Mutating a nanobody against an Imm45 family immunity protein

The target is an Imm45 family immunity protein from Aliarcobacter butzleri: MIDAKNWIEIKDYDKNEIYRGSYFLFNTKYPFEDRVIMMLCQNKIDEEYPFFLITITGNKAGIFPYCVLPKDCLNKDSISVNTNWLINNWNKWVNEETALTSLYIKSNLDISEIDIILTE

The starting binder is a nanobody of 124 residues: QVQLVESGGGLVQAGGSLRLSCAASRRTSNAYSMAWFRQAPGKEREFVAKIGNPFTPPTYGDSVKGRFTISRDKGKNTVYLQMDSLKPEDTAVYYCAAILLDDESVSESSAEYWGQGTQVTVSS

Predicted structure:
């Protein structure tokens, strides 16, 4: 289980670039669990939608892309999602009911932050 | 809850075309495949077409392959069925349905939500 206090509220994220492998934590509802983590993935198949999100928690983890992001999301100088664009367009493209004060980002997941139990 | 409303049905001559629309009351693309079913008088409801996530191709019933095209409006809550080369046997009430994305079935029993249907009549 990931503790939300180790995550940054999206409005406090101070970089312009969000790269593939970044994680978002936010509330959802049926048919998803009440709270999900999604990973930002690069899409090399479709130039019109260069990124997508995939759920990594719950019973829908890994099954389908949750949503796609249009090329408008891109920064000019890197293969990344523009932070301000994402804040302004999250409710249109990702989840229309997300309160931005409850949307958290983590740039990458360090394995040292995960409690791994390898025995039984 | 998801409400589905079909439109675009009507009367058309054999060989003609129609485009059906299904408007959803909220976004479905993140959780649901959208499907079309049809029911001719005295027959069971049959699968027509299904569209899921943007990375997989749509699925079609054998009787409509090559003639019908399902599509989903990106950023909107609308699904379309383009019906070309229509035949009298395509005459039916067409229903829009929502099926959870992780359900790969084309069975009507898998649908969580249904529209009220729109009549398509193909005359000889």
């Amino acid at each position: 289980m990931i503790d939300a206090k180790n995550w940054i509220e999206i409005k406090d994220y101070d970089k312009n670039e969000i790269y593939r492998g970044s994680y978002f934590l936010f509330n959802t509802k049926y048919p998803f669990e009440d709270r999900v983590i999604m990973m930002l993935c690069q899409n090399k198949i479709d130039e019109e939608y260069p990124f997508f999100l995939i759920t990594i928690t719950g019973n829908k983890a890994g099954i389908f892309p949750y949503c796609v992001l249009p090329k408008d999301c891109l920064n000019k100088d890197s293969i990344s999602v523009n932070t301000n664009w994402l804040i302004n367009n999250w409710n249109k493209w990702v989840n229309e009911e997300t309160a931005l004060t409850s949307l958290y980002i983590k740039s990458n997941l360090d394995i040292s932050e995960i409690d791994i139990i390898l025995t039984e | 809850q998801v409400q589905l409303v079909e439109s675009g049905g009507g009367l058309v001559q054999a060989g003609g075309s129609l485009r059906l629309s299904c408007a959803a009351s909220r976004r479905t693309s993140n959780a649901y495949s959208m499907a079309w079913f049809r029911q001719a008088p005295g027959k069971e409801r049959e699968f027509v077409a299904k569209i899921g996530n943007p990375f997989t191709p749509p699925t079609y019933g054998d009787s409509v392959k090559g003639r019908f095209t399902i599509s989903r409006d990106k950023g909107k809550n609308t699904v379309y069925l383009q019906m070309d080369s229509l035949k009298p046997e395509d005459t039916a009430v067409y229903y829009c349905a929502a099926i959870l994305l992780d359900d790969e079935s084309v069975s009507e029993s898998s649908a969580e939500y249904w529209g009220q249907g729109t009549q398509v009549t193909v005359s000889s």

The site combines target loop residues, including Tyr30, Pro31, Phe32, Lys60, Ile63, Phe64 and Pro65, with Tyr66 on a strand and a helical stretch around Lys92. The nanobody meets it with all three binding loops, CDR1, CDR2 and CDR3, and with framework Lys74. Numbering runs sequentially along each chain and follows no antibody scheme.

Every structure and binding outcome here is a prediction, with no experimental measurement behind it. Each trial mutates the best design so far, called the template.

In trial 1, Asn30Arg with Tyr32Phe in the binder, when compared with the template, produces much looser predicted binding. In the template's CDR1, Asn30 rests against target Tyr66, while Tyr32 only grazes target Tyr30 and Pro31. The variant cannot be placed reliably, so its contacts are unknown. Arginine may be too long for the space, though the lost tyrosine hydroxyl could also matter.

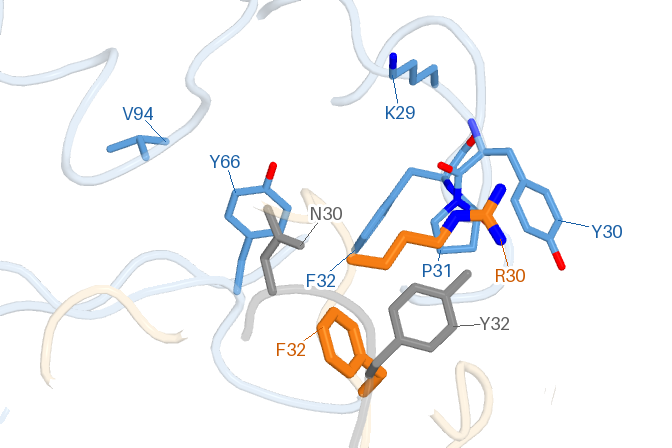
Asn30Arg and Tyr32Phe are overlaid on the template's pose near target Tyr30, Pro31 and Tyr66, with old side chains gray, new ones orange and target residues blue. Each close-up shows one of several predicted models, with close polar atoms joined by dashes; the discussion ignores those that don't recur across predictions.

Here's the takeaway for trial 2, with Asn30Ser, Leu100Ile, Asp102Glu and Glu112Ile: predicted binding deteriorates. In CDR3, Leu100 lies against target Pro31, Asp102 forms a salt bridge with target Lys60, and Glu112 hydrogen-bonds to target Tyr30. No dependable pose emerges. An isoleucine side chain cannot supply that hydrogen bond, which is one possible cost among several.

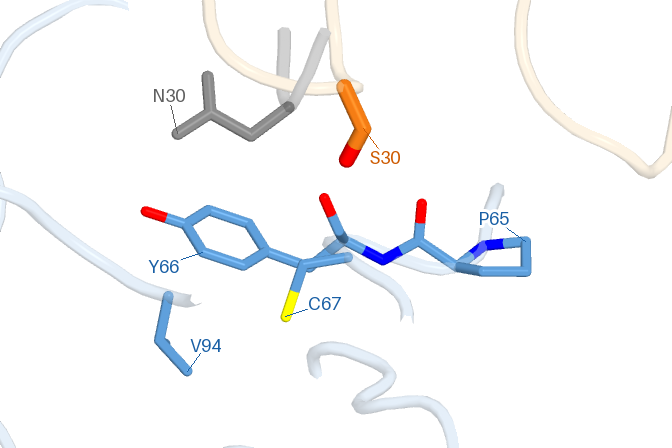
Asn30Ser is overlaid on the template's pose beside target Tyr66 and Val94.

Computed for Asn30Gln, Leu101Phe, Asp102Glu and Glu112Asp in trial 3: much weaker binding to the target. The template's Leu101 touches target Phe64, and the variant's position is uncertain. Each mutation keeps its chemical class but changes length or bulk, which suggests that fit matters here as well as polarity.

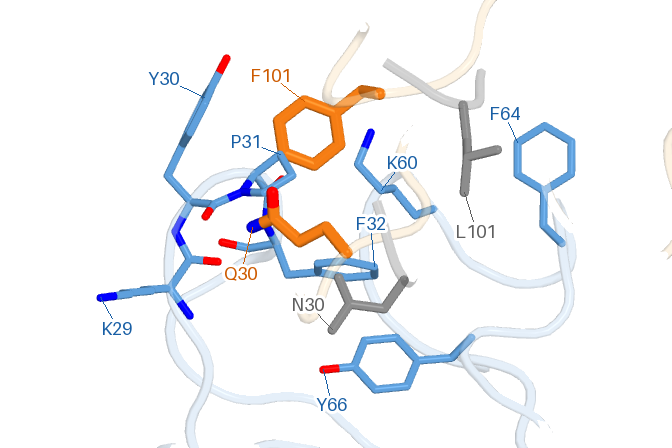
Asn30Gln and Leu101Phe are overlaid on the template's pose near target Phe64 and Tyr66.

In trial 4, Arg26Trp, Ser29Met, Asn30Ile and Phe55Tyr give looser modelled binding than the template. Binder Arg26 and Ser29 only brush the target, whereas Phe55 in CDR2 nestles against target Asn43, Phe52 and Pro65. An added hydroxyl could be awkward there, as could a branched side chain at binder position 30, but there is no reliable structure to decide.

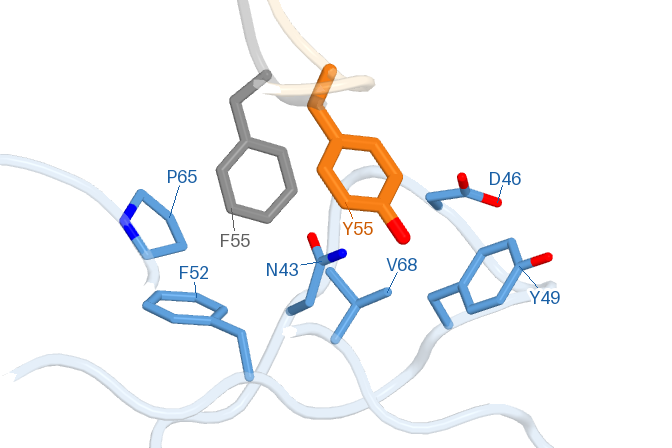
Phe55Tyr is overlaid on the template's pose among target Asn43, Phe52 and Pro65.

The takeaway for Phe55Ser and Asp102Ile, in trial 5, is that expected binding deteriorates sharply. Serine removes the ring that lies against target Phe52 and Pro65, and isoleucine removes the charge that pairs with target Lys60. The variant finds no convincing placement, plausibly because two loops lose a foothold at once.

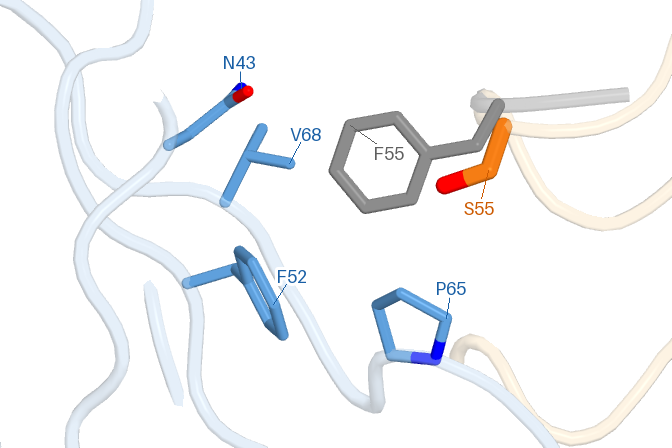
Phe55Ser is overlaid on the template's pose near target Phe52, Pro65 and Val68.

Computed for Arg26Asp and Tyr113Met in trial 6: tighter binding to the target. Binder Arg26 hardly reaches target Glu96, but Asp26 makes a salt bridge with target Lys29. Nearby, binder Arg27 gains contact with target Val94 and Glu96, and binder Thr28 with target Lys29, although binder Asp102 loses touch with target Ile63.

Position 113 in CDR3 has no lasting target contact with either side chain. The new charge pair is therefore the likelier explanation, though neither mutation is tested alone. Both are carried into the new template.

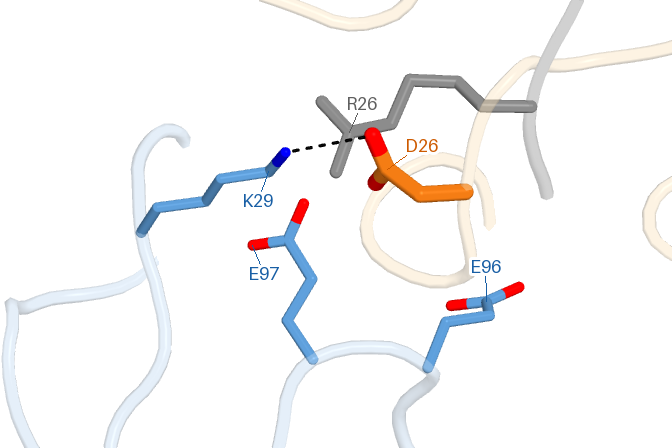
Arg26Asp is shown with target Lys29, Glu96 and Glu97.

In trial 7, Arg27Asp and Tyr32His, compared with this template, produce far looser predicted binding. Binder Arg27 hydrogen-bonds to the backbone of target Lys92 and Trp93 and stretches along Trp93 to Glu96, while binder Tyr32 now touches target Pro31. The variant has no trustworthy pose. A short aspartate probably cannot cover the same surface and may repel target Glu96, and histidine offers a smaller, more polar ring.

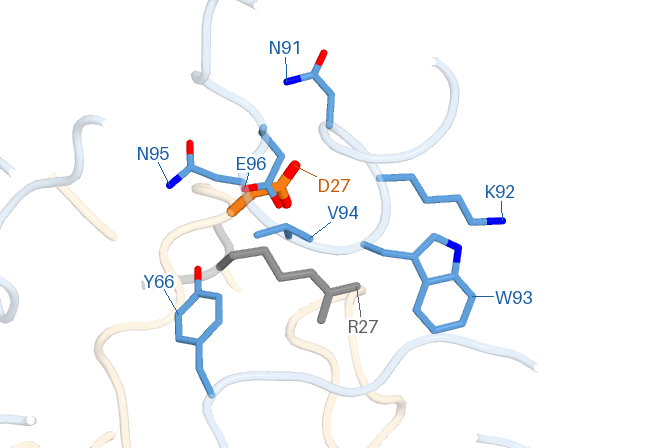
Arg27Asp is overlaid on the template's pose beside target Lys92, Trp93 and Glu96.

Here's the takeaway for trial 8, with Asp26Leu, Arg27Ser, Leu101Lys and Val106Thr: predicted binding improves greatly. The pose shifts, and CDR1 redistributes its work. Leu26 gives up the salt bridge to target Lys29 and lies along target Lys92, Trp93, Val94, Asn95 and Glu96, much of the surface that binder Arg27 covered. Ser27 hydrogen-bonds to target Glu96 through both backbone and side chain. A nonpolar residue on the helix end, followed by a small polar one, seems to suit this patch.

Binder Asn30 moves its hydrogen bond from the backbone of target Tyr66 to that of Val94, and binder Asp102 gains contact with target Ile63 and Phe64. Binder Thr28 and Asn53 let go of target Lys29 and Phe64, respectively. In CDR3, Lys101 still touches target Phe64, presumably through its hydrocarbon stem, and position 106 remains without a steady contact. No mutation can take the credit alone, and all four pass into the template.

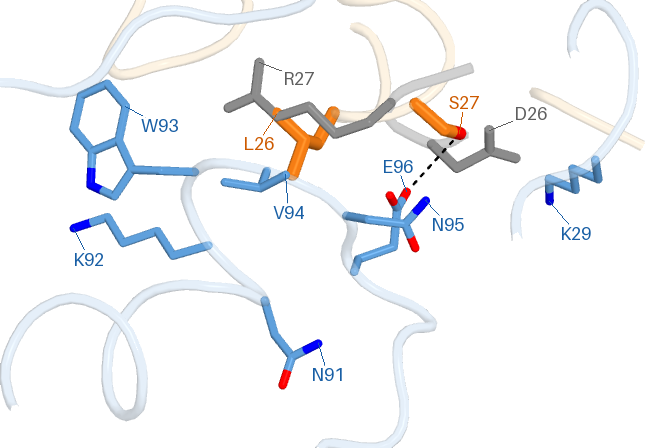
Asp26Leu and Arg27Ser are shown with target Lys29 and the stretch from Asn91 to Glu96.

Computed for Leu26Pro and Asp102Lys in trial 9: far weaker binding to the target. The variant cannot be positioned with confidence, but both changes have plausible costs. Proline restricts the CDR1 backbone and lacks leucine's reach toward the target helix, while lysine puts a positive charge where the template pairs with target Lys60.

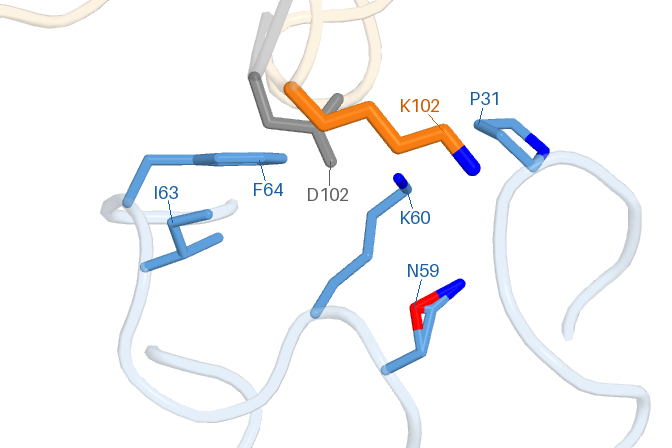
Asp102Lys is overlaid on the template's pose near target Lys60, Ile63 and Phe64.

In trial 10, Leu26Phe, Ser27Lys, Asn30Met and Leu100Tyr produce much looser computed binding than the template. Every replacement is larger, and no reliable arrangement results. Crowding may contribute, along with removal of the serine and asparagine groups that hydrogen-bond to target Glu96 and Val94.

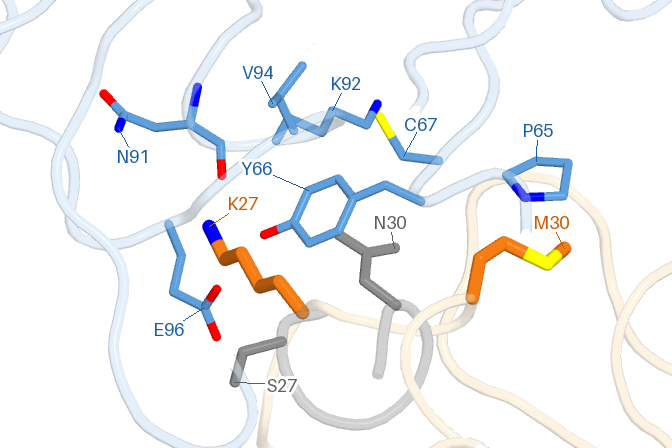
Ser27Lys and Asn30Met are overlaid on the template's pose near target Tyr66, Val94 and Glu96.

The takeaway for Leu26Arg and Lys101Gln, in trial 11, is that modelled binding deteriorates steeply. Binder Arg26 forms a salt bridge with target Glu96 but abandons leucine's contacts with target Lys92 to Asn95, and binder Ser27 loses a hydrogen bond to that glutamate. Binder Gln101 still touches target Phe64, and binder Pro54 gains contact with target Val68. The new charge pair apparently fails to repay the lost packing and hydrogen bond, although the glutamine may share the blame.

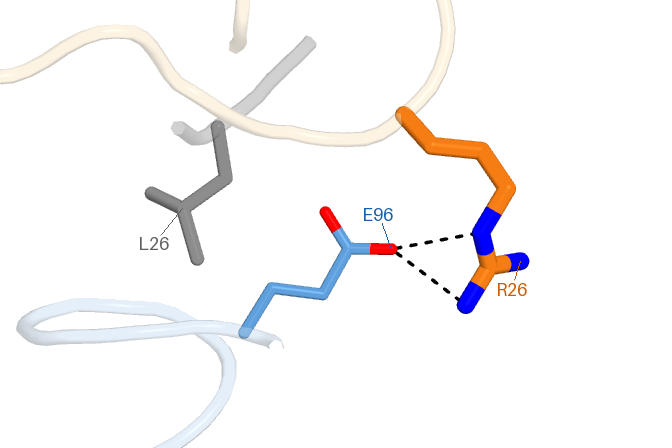
Leu26Arg is shown with target Glu96, with the old binder laid onto the new pose.

Computed for Leu100Tyr and Asp102Gly in trial 12: much weaker binding to the target. Glycine deletes the side chain that pairs with target Lys60 and leans on Ile63 and Phe64, and it may make CDR3 floppier. Tyrosine adds bulk beside target Pro31. Without a credible pose, these explanations remain inferences.

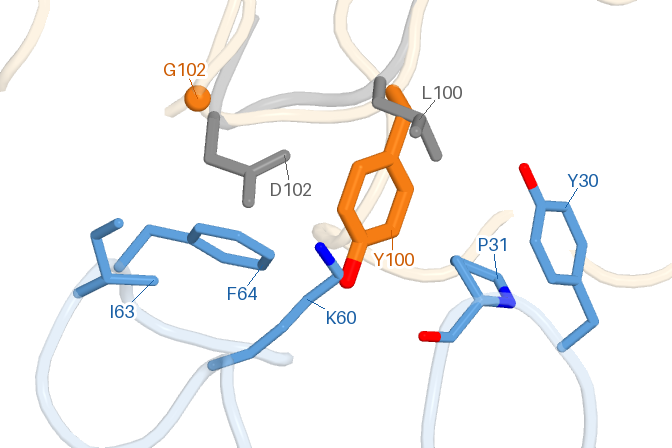
Leu100Tyr and Asp102Gly are overlaid on the template's pose near target Pro31, Lys60 and Phe64.

In trial 13, Leu26Phe, Asn30Gly, Ala31Phe and Phe55Arg, set against the template, give far looser predicted binding. The binder's small Ala31 fits against target Pro31 and Phe32, where a ring may not have room. Glycine removes the amide that bonds to target Val94, and arginine brings charge to the nonpolar target Pro65. Where the variant would sit is unclear.

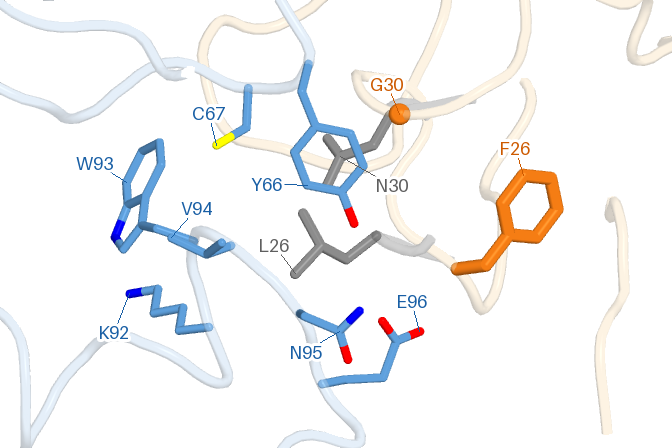
Leu26Phe and Asn30Gly are overlaid on the template's pose near target Tyr66, Trp93 and Val94.

Here's the takeaway for trial 14, with Ser27Glu, Asn30Lys, Phe55Leu and Leu100Ile: expected binding deteriorates greatly. The binder adopts a different pose. Its Glu27 pairs with target Lys92 instead of bonding to Glu96, and its Lys30 touches target Trp93 instead of Tyr66 and Val94. Binder Leu55 keeps target Pro65 and adds Phe52 and Val68, while binder Ile100 keeps target Pro31 and adds Lys29. These reasonable-looking contacts do not explain so large a drop, though the lost CDR1 hydrogen bonds may contribute.

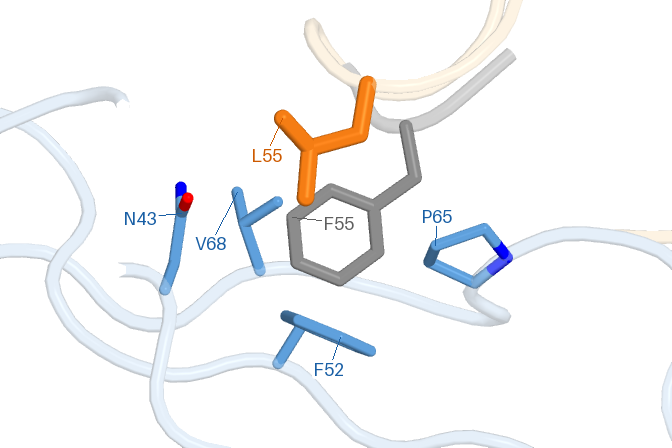
Phe55Leu is shown with target Phe52, Pro65 and Val68, with the old binder laid onto the new pose.

Computed for Leu26Gln and Asn30Phe in trial 15: far weaker binding to the target. The pair puts an amide where leucine covers the target helix, and a nonpolar ring where asparagine bonds to the backbone of target Val94. No firm pose is found, consistent with these CDR1 positions having distinct chemical needs.

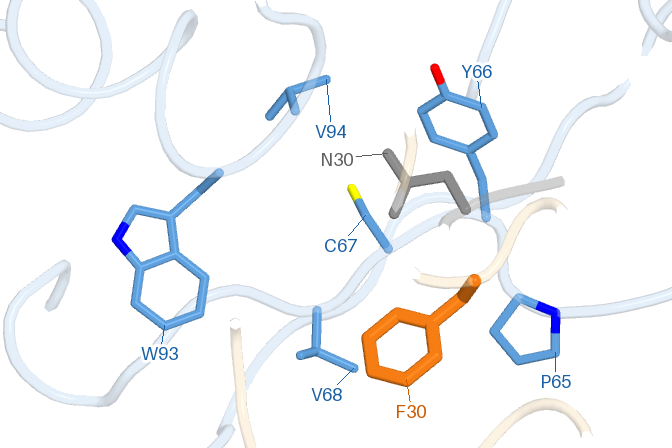
Asn30Phe is overlaid on the template's pose beside target Tyr66, Trp93 and Val94.

In trial 16, Leu26Gln, Ser27Asp, Tyr32Lys and Pro54Val produce much looser modelled binding than the template. Binder Tyr32 only skims the target in the template, and Pro54 rests on target Pro65. The new contacts cannot be read reliably, but glutamine may cover the helix poorly, and aspartate may repel target Glu96.

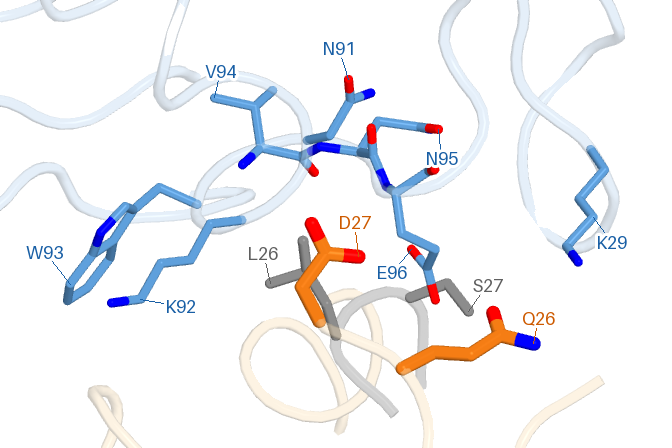
Leu26Gln and Ser27Asp are overlaid on the template's pose near target Lys92, Val94 and Glu96.

The takeaway for Leu26Gly, Tyr32Lys, Phe55Arg and Leu100Lys, in trial 17, is that predicted binding deteriorates severely. Glycine leaves no side chain for the target helix, and the other mutations bring positive charges toward target Pro31 and Pro65. The variant settles into no clear pose, plausibly because charged groups are costly to bury against nonpolar surfaces.

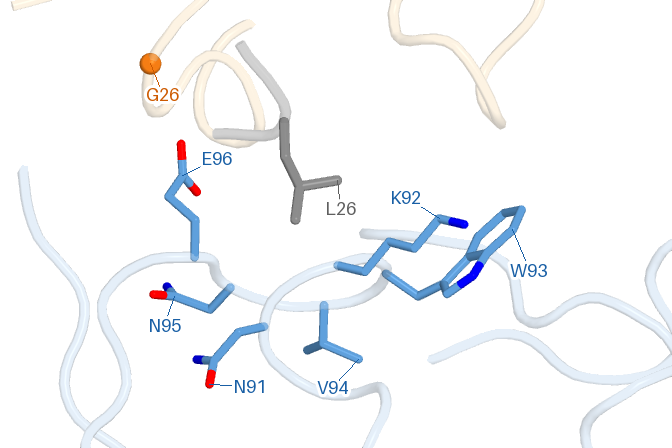
Leu26Gly is overlaid on the template's pose along target Asn91 to Glu96.

The best design overall comes from trial 8 and differs from the start by Arg26Leu, Arg27Ser, Leu101Lys, Val106Thr and Tyr113Met. It is predicted to bind far better than the starting nanobody, with moderate confidence in the modelled interface.

Its sequence is: QVQLVESGGGLVQAGGSLRLSCAASLSTSNAYSMAWFRQAPGKEREFVAKIGNPFTPPTYGDSVKGRFTISRDKGKNTVYLQMDSLKPEDTAVYYCAAILKDDESTSESSAEMWGQGTQVTVSS

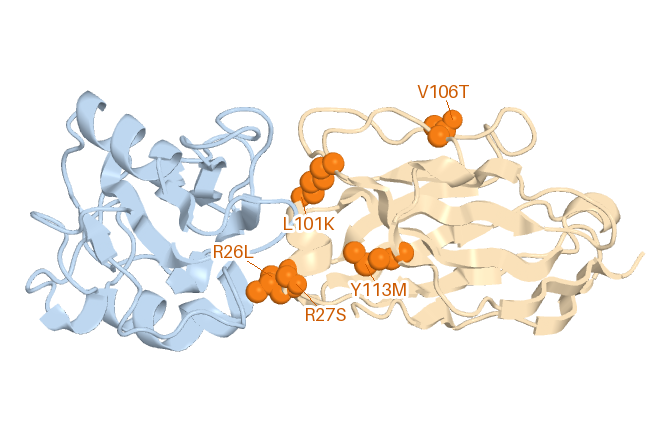
The whole final complex is shown with the target pale blue, the binder pale orange and the side chains that differ from the start as orange spheres.

Against this target, the predictions favor a CDR1 with a medium-sized aliphatic residue, Leu26, along target Lys92 to Glu96, and a small hydrogen-bonding one, Ser27, facing target Glu96. They also favor the compact amide of binder Asn30 by target Tyr66 and Val94, and the small binder Ala31 against target Pro31 and Phe32. In CDR2, nonpolar Pro54 and Phe55 cover target Pro65, while framework Lys74 meets target Tyr49 and Val68. In CDR3, the favored arrangement has Leu100 on target Pro31, the long Lys101 on target Phe64, acidic Asp102 paired with target Lys60, and Glu112 hydrogen-bonded to target Tyr30.

The predictions disfavor designs that replace binder Asn30, Tyr32, Phe55, Leu100 or Asp102, put an acid at binder position 27, add bulky rings to CDR1, or give up Leu26 once it is in place, even for a salt bridge. Because every trial combines mutations, these preferences describe side chains working together more securely than they describe any single one.